The binder covers one face of a fibronectin type III domain-containing protein from a Verrucomicrobiota bacterium. This surface consists of two short stretches of β-strand and their neighbouring loops, and it mixes exposed backbone with aliphatic, aromatic and acidic side chains.

The target sequence, which may represent a single domain of the protein, is: MHVKQKQKSNKRFVLIIGRRRRGTVPVSGPPAAPFILGLEAASTYLRLSWADLADNEEGFRIYRRAFDDPFEVVAEVLADQTEFYDGNVDMGVVYTYYLVAFSSGVESAPSNEVSGELTLSA

The starting design is a 94-residue minibinder: QRFGGFNMLIMGMERRGDRLFAHVRLEAISPDGKRLALRLYDIMKKTFPDSPSVSNILFQKMRRNGRTRYAVDFDVLAKDADSVVREAIEKLLQ

Predicted structure:
């Protein structure tokens, strides 16, 4: 573990300790699971936000279910992103989300889950 | 509304004091959508790094009805949305 507190809004800002980071990073294991900070409900979208707790992920994969249906992947976002706007949702449907970080085809453990639905007022 | 291989969607608006902000989605509509959206994302990050109007530029890969779609989202002062989209698309098409 080199640095845990780095912000990953842009990979160019990753602090490098010792040797060149990309060429000397220890062998990747599964990334640390993200933590969902919130689900904002609007009239036309649900906005998911989370803390990025990993430093080796290539991106995040967002899982969603309607009501008690099985979870399915609805999106992937870049490593420096910590929010997702879901505009492909229906009024009156309760959605539940979790996400994972991923790297080299390996997923982290799942985040916590959050649920919400669109609001009527703009 | 189509702009250079993208549909423009105003996903929402939020008033903050005297300013009105839009959350805009530029969704790629071409078979080459991944490459185009990534290029557009890079162009927007480089063109508007310190803009007082444009912020929160995001790249999204979405699944919808078994289809993959790619988009660039951003927040912008509503009055500037059209000009920002035009500038970004012009640079993409150079």
């Amino acid at each position: 573990m080199h640095v845990k507190q780095k912000q990953k809004s842009n990979k160019r800002f990753v602090l490098i300790i010792g040797r060149r980071r990309r060429g000397t990073v220890p062998v990747s294991g599964p990334p640390a699971a993200p933590f969902i900070l919130g689900l904002e409900a609007a009239s036309t979208y649900l906005r998911l936000s989370w803390a990025d707790l990993a430093d080796n992920e290539e991106g995040f994969r967002i899982y969603r279910r309607a009501f008690d249906d099985p979870f399915e992947v609805v999106a992937e976002v870049l490593a420096d992103q910590t929010e997702f706007y879901d505009g492909n949702v229906d009024m009156g449907v309760v959605y539940t989300y979790y996400l994972v970080a991923f790297s080299s085809g390996v997923e982290s453990a799942p985040s916590n889950e959050v649920s919400g639905e669109l609001t009527l007022s703009a | 509304q189509r702009f250079g291989g993208f549909n423009m969607l105003i996903m929402g608006m939020e008033r903050r004091g005297d300013r009105l902000f839009a959350h805009v989605r530029l969704e790629a509509i071409s078979p080459d959508g991944k490459r185009l959206a990534l290029r557009l994302y890079d162009i927007m990050k480089k063109t508007f790094p310190d803009s007082p109007s444009v912020s929160n530029i995001l790249f999204q890969k979405m699944r919808r009805n078994g289809r993959t779609r790619y988009a660039v989202d951003f927040d912008v002062l509503a009055k500037d949305a059209d000009s920002v989209v035009r500038e970004a698309i012009e640079k993409l098409l150079q």

All structures and effects described here come from a structure prediction model, and no binding has been measured.

In the starting complex, binder strand 4 runs along the target, with the backbones of K61 and R63 hydrogen-bonded to those of target E76 and V74. Binder strands 2 and 3 reach target T44, Y45 and Y85, and helix 1 meets target L78. All substitutions are in the binder. Each variant is made from, and compared with, the parent sequence, meaning the best design up to that point.

The first variant combines G12E, F59N and K61Y and, according to the prediction, binds the target far worse than the parent sequence. In the parent, G12 of strand 2 grazes target Y45, F59 lies against target L78, and K61 forms a salt bridge with target E76. The variant removes an aromatic ring and a positive charge from strand 4, but it has no reliable placement on the target, and the three effects cannot be separated.

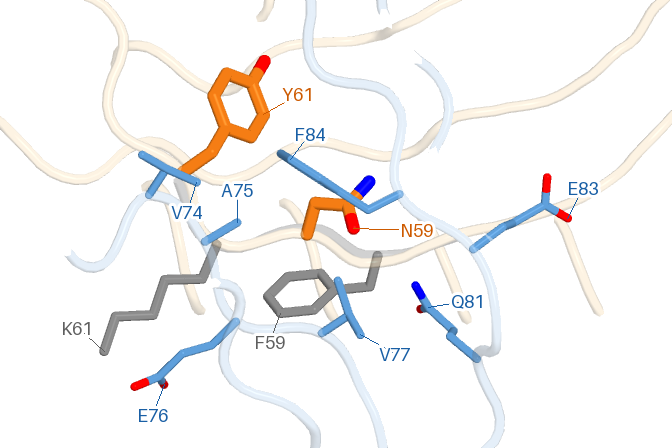
K61Y and F59N, overlaid on the parent pose near target E76, Q81 and F84, with old side chains in gray, new ones in orange and target residues in blue. Each close-up shows one of several predicted models, with close polar atoms joined by dashes; the text goes by what most predictions agree on, which may be fewer bonds.

Carrying L58I, Q60R and R64K, the modelled complex appears much less stable than that of the parent sequence. These strand 4 positions normally contact target Q81, E83 and Y85 (L58), F84 (Q60) and N88 (R64). Although two of the substitutions are chemically conservative, the model finds no convincing pose. Branching near the backbone at 58 or a new charge beside target F84 could be responsible.

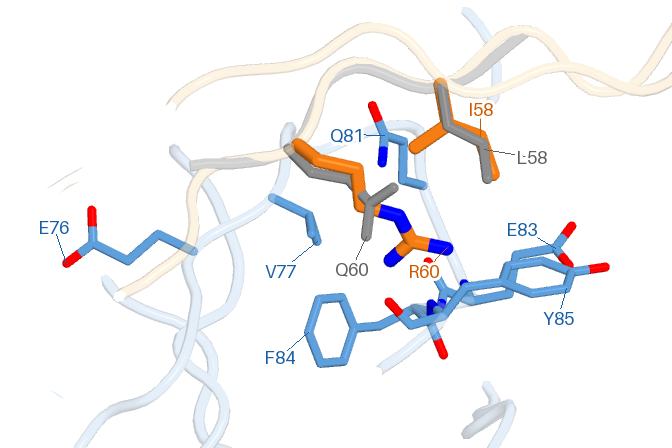
Q60R and L58I, overlaid on the parent pose near target E83, F84 and Y85.

With L9R, R64N and K79S, predicted binding far surpasses that of the parent sequence. Positions 9 (strand 2) and 79 (helix 2) make no persistent target contact before or after. The shorter, neutral N64 still rests against target N88, and binder Q60 gains a hydrogen bond to the backbone of target Y85. Strand 4 may therefore be better seated, although no single substitution can be credited. This variant becomes the parent sequence.

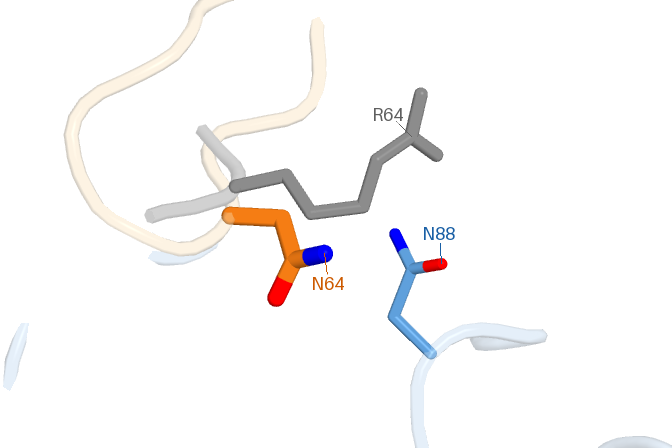
R64N beside target N88.

The D75A variant is predicted to bind less well than the parent sequence. D75, in strand 5, only brushes target Y85, and alanine loses even that. So marginal a contact does not readily explain the decline.

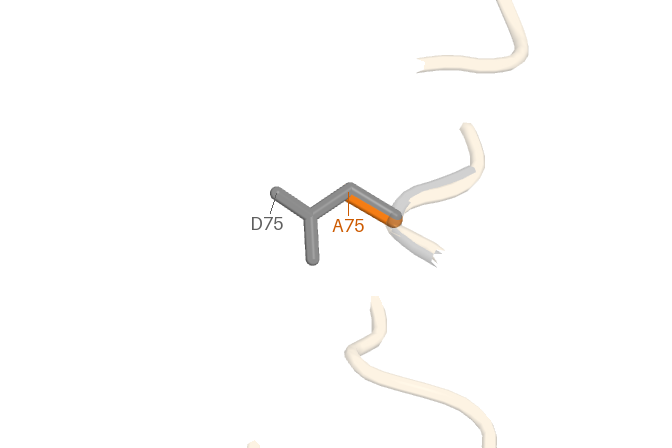
D75A, with the parent binder overlaid on the new pose and no target residue close enough to be drawn.

With K45R, L58F and F59K, the complex appears far less stable in the model, and its geometry is uncertain. Binder K45, in helix 1, has no lasting target contact in the parent, so the strand 4 substitutions are the likelier causes. One enlarges the side chain lying over target Q81, E83 and Y85, while the other puts a charge where a ring covered the nonpolar target L78.

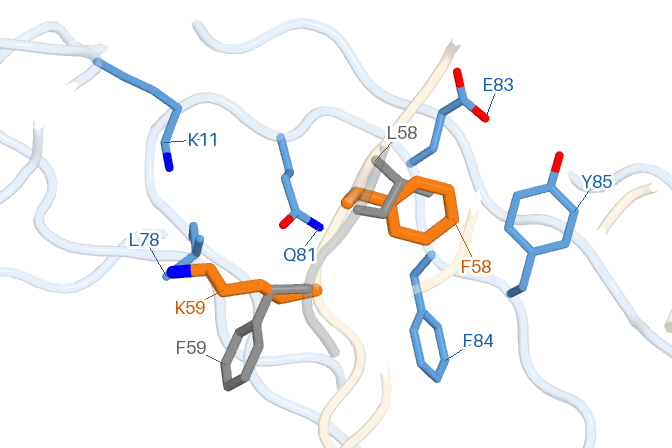
L58F and F59K, overlaid on the parent pose near target L78, Q81, E83 and Y85.

Computed binding by the G12A variant trails that of the parent sequence by a wide margin. Glycine scarcely reaches target Y45, whereas the alanine methyl group presses against it. The added contact is evidently no benefit, which suggests that there is little room here or that strand 2 relies on the conformational freedom of glycine.

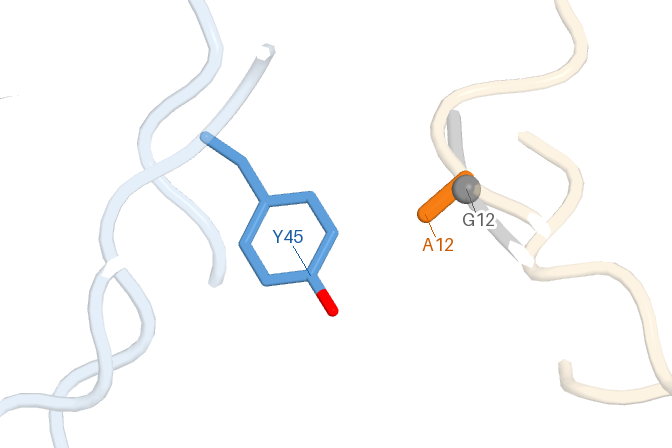
G12A beside target Y45.

According to the prediction, the F59M variant binds much more weakly than the parent sequence. Methionine retains both the contact with target L78 and the backbone hydrogen bond to target Q81, so no lost interaction accounts for the result. A rigid, flat ring probably covers the leucine, or supports the binder's own fold, better than a flexible chain does.

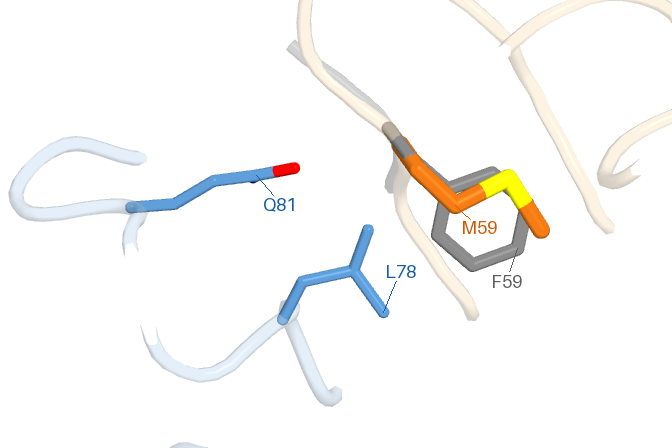
F59M beside target L78 and Q81.

Carrying M11A, the predicted complex is less stable than that of the parent sequence. The backbone of this strand 2 residue still hydrogen-bonds to target T44, but alanine is too short to reach target Y45. Loss of the methionine contact with that ring may contribute in this background.

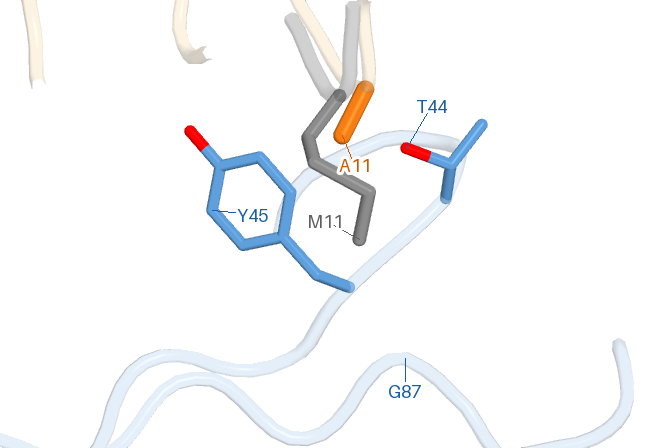
M11A near target T44, Y45 and G87.

For the combination of L58F, F59P and D73E, expected binding falls far below that of the parent sequence, and no dependable pose emerges. D73, in strand 5, lies only at the fringe of target Y85. Of the other two substitutions, F59P both removes the aromatic contact with target L78 and eliminates a backbone NH from strand 4, while L58F adds bulk next to it. Either could disrupt the interface.

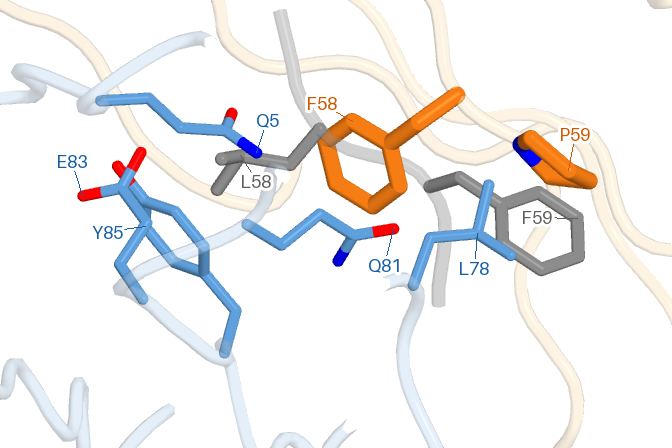
F59P and L58F near target L78, Q81, E83 and Y85.

The K61H variant is predicted to bind far worse than the parent sequence. Lysine pairs with target E76 through its backbone, lies along its side chain and forms a salt bridge with it. With histidine, the model cannot place the binder with any certainty. A long, slender side chain may fit this site better than a short, largely neutral ring, but the effects of shape and charge are not distinguished.

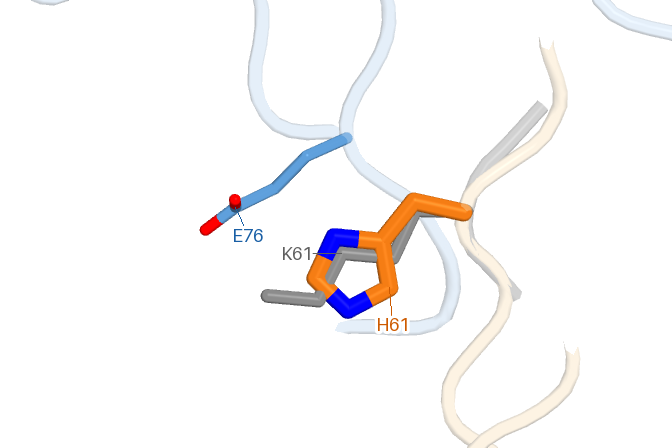
K61H beside target E76.

With R63Y, the modelled complex appears more stable than that of the parent sequence. In the parent, R63 pairs with the backbone of target V74 and forms a salt bridge with target E76. Tyrosine preserves the backbone pairing, replaces the salt bridge with a hydrogen bond, and spreads across target V73, V74, A75 and E76. Its ring plausibly suits these small nonpolar residues while its hydroxyl group satisfies the glutamate. R63Y is carried forward into the new parent sequence.

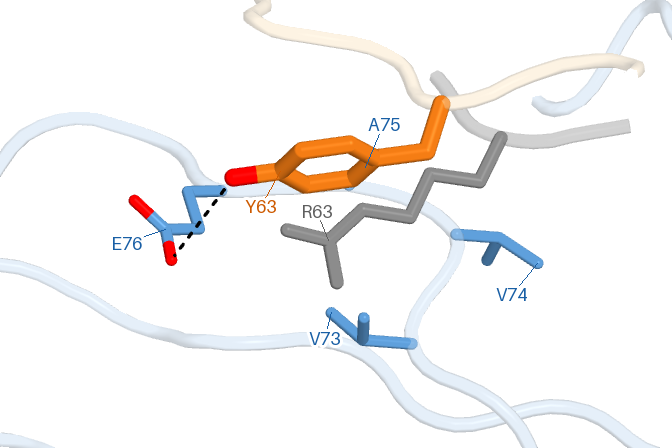
R63Y beside target V73, V74, A75 and E76.

When K61D, M62F and D73R are introduced together, predicted binding drops far behind that of the parent sequence, and the pose is unresolved. K61D places a negative charge opposite target E76, where repulsion would be expected. However, M62F also enlarges a strand 4 residue that lightly touches target V74, A75 and F84, and D73R reverses a charge near target Y85, so the cause remains open.

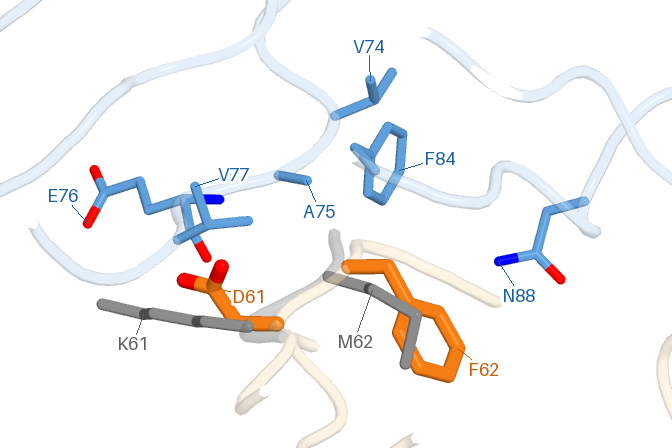
K61D and M62F, overlaid on the parent pose near target V74, A75, E76 and F84.

According to the prediction, the H23P variant binds less well than the parent sequence. H23, in strand 3, rests on target Y85, and proline contacts both Y85 and Y45. Binder M11 also gains contact with target Y85, while binder E14 and D75 form hydrogen bonds to target Y45 and Y85, respectively. These additions do not explain a decline. Proline lacks the backbone NH used in sheet formation and may strain the binder.

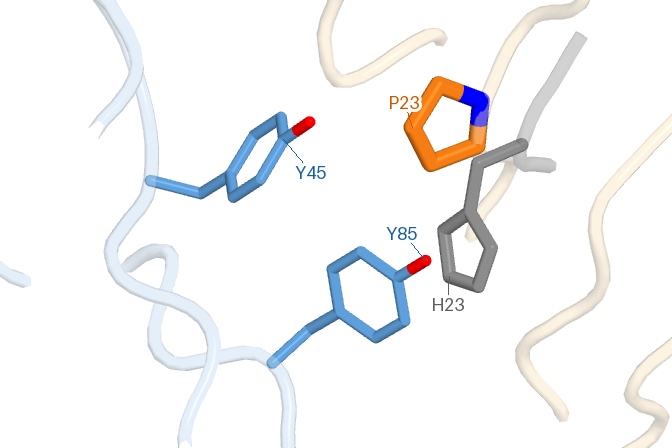
H23P beside target Y45 and Y85.

Carrying M11N, Y63H and D73V, the complex is computed to be less stable than that of the parent sequence. H63 retains the backbone pairing and the contacts with target V73, V74 and A75, but no longer engages target E76. N11 keeps its backbone bond to target T44 while losing target Y45, and V73 of the binder stays peripheral. Elsewhere, binder H23 gains contact and a hydrogen bond with target Y45 and binder M62 settles against target F84, but binder R25 loses its bond to the target Y85 backbone. The result is consistent with a benefit from tyrosine at 63, without isolating it.

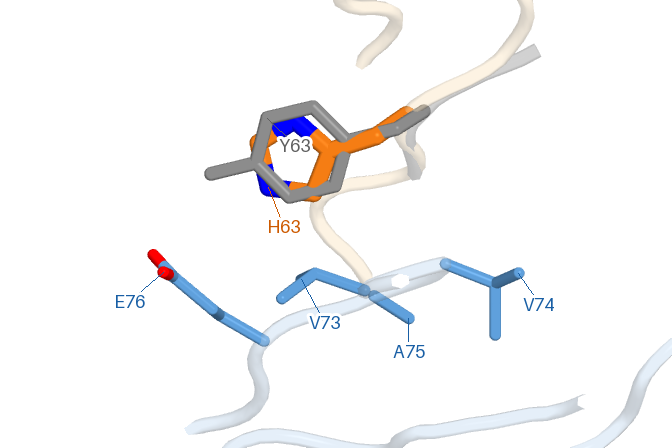
Y63H beside target V73, V74, A75 and E76.

With M11S, R25Q and Y41M, predicted binding resembles that of the parent sequence, which is retained. S11 keeps only the backbone bond to target T44, and Q25 loses the bond to target Y85. In helix 1, M41 takes over the tyrosine's contact with target L78. Binder L38 now also meets target L78, and binder Q60 leans on target Y85. These gains may offset the losses, so neither methionine at 11 nor arginine at 25 seems indispensable.

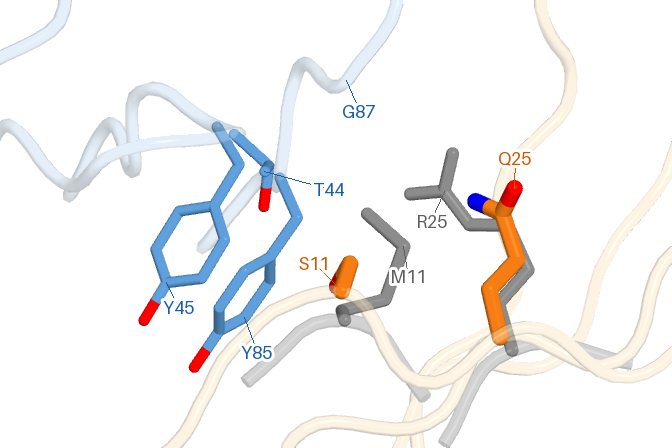
M11S and R25Q near target T44, Y45, Y85 and G87.

The variant with Y41M, L58F and D73N is predicted to bind far worse than the parent sequence and adopts no well-defined pose. Y41M was tolerated in the preceding combination, and D73 has little contact with the target. Suspicion therefore falls on L58F, whose ring may be too large for the site formed by target Q81, E83 and Y85, although it is never tested alone.

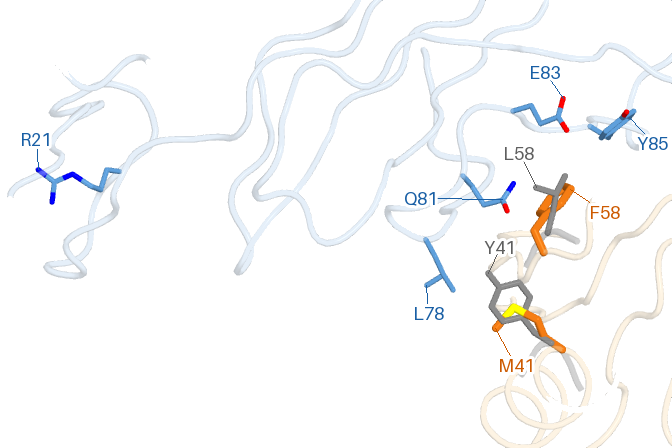
L58F and Y41M near target L78, Q81, E83 and Y85.

With F59Q, K61R and N64L, the modelled complex appears much less stable than that of the parent sequence. Q59 still meets target L78 and Q81, but sets a polar amide against the leucine. R61 keeps the backbone pairing and salt bridge with target E76 without lying as closely along it. L64 contacts target N88 more fully than asparagine does in this parent, while binder Q60 loses its bond to the target Y85 backbone. Given the F59M result, loss of the ring is a likely contributor.

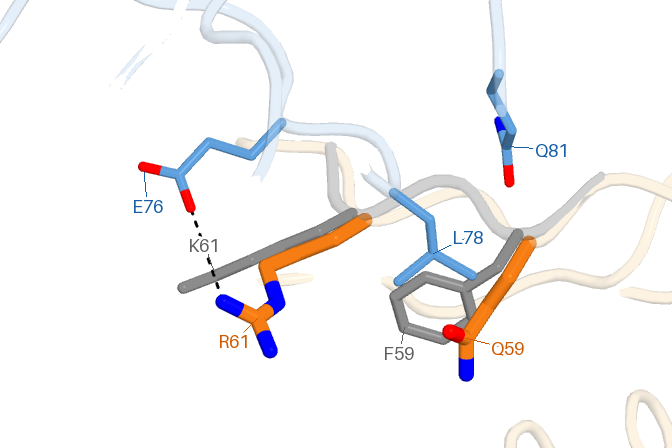
K61R and F59Q near target E76, L78 and Q81.

Predicted binding by the G5P, K34E and D42E variant surpasses that of the parent sequence. None of these positions, one in a loop and two in helix 1, makes sustained contact with the target before or after. Binder Q60 gains contact with target Y85, while binder K61 loses its salt bridge with target E76, which is evidently dispensable here. Any benefit is probably indirect, perhaps through a stiffer loop or a more stable helix. All three substitutions are kept.

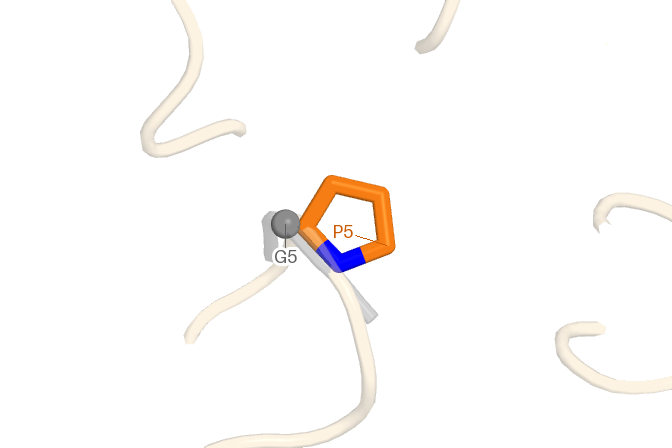
G5P, with no target residue close enough to be drawn.

This last variant is the best design overall. It carries G5P, L9R, K34E, D42E, R63Y, R64N and K79S, has a confidently modelled interface, and is predicted to bind far better than the starting design.

The final sequence is: QRFGPFNMRIMGMERRGDRLFAHVRLEAISPDGERLALRLYEIMKKTFPDSPSVSNILFQKMYNNGRTRYAVDFDVLASDADSVVREAIEKLLQ

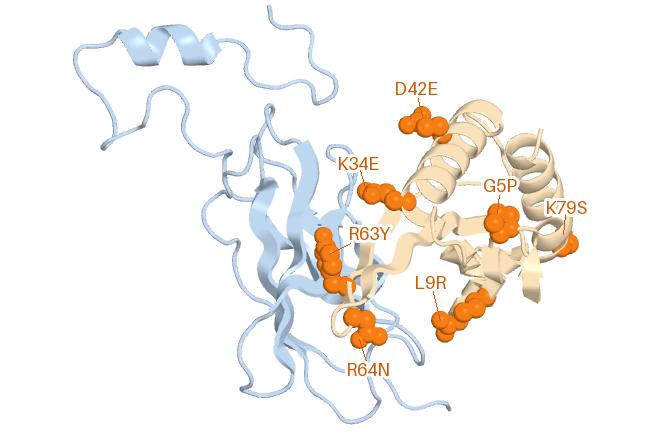
The final complex, with the target in pale blue, the binder in pale orange and side chains that differ from the starting design as orange spheres.

For this target, the predictions favor an interface carried by binder strand 4, with the backbones of positions 61 and 63 paired to target E76 and V74. Single substitutions support phenylalanine at 59 against target L78, lysine at 61 even though its salt bridge need not persist, and tyrosine at 63 to cover target V73 through E76. Less direct evidence supports leucine at 58 over target Q81 and Y85, and neutral amides at 60 and 64, which in the final model hydrogen-bond to the target Y85 backbone and to target N88.

Around this strand, the predictions favor glycine at 12, histidine at 23 against target Y85, and aspartate at 75. Position 11 bonds to target T44 through its backbone whichever side chain is tried, although alanine alone is unfavorable, and position 41 can cover target L78 with tyrosine or, in one combination, methionine. Changes to avoid are a side chain at 12, loss of the ring at 59, histidine at 61, proline at 23 and, with less certainty, added bulk at 58 or an acid facing target E76. Additional contacts do not by themselves imply stronger predicted binding, and positions away from the interface can also affect it.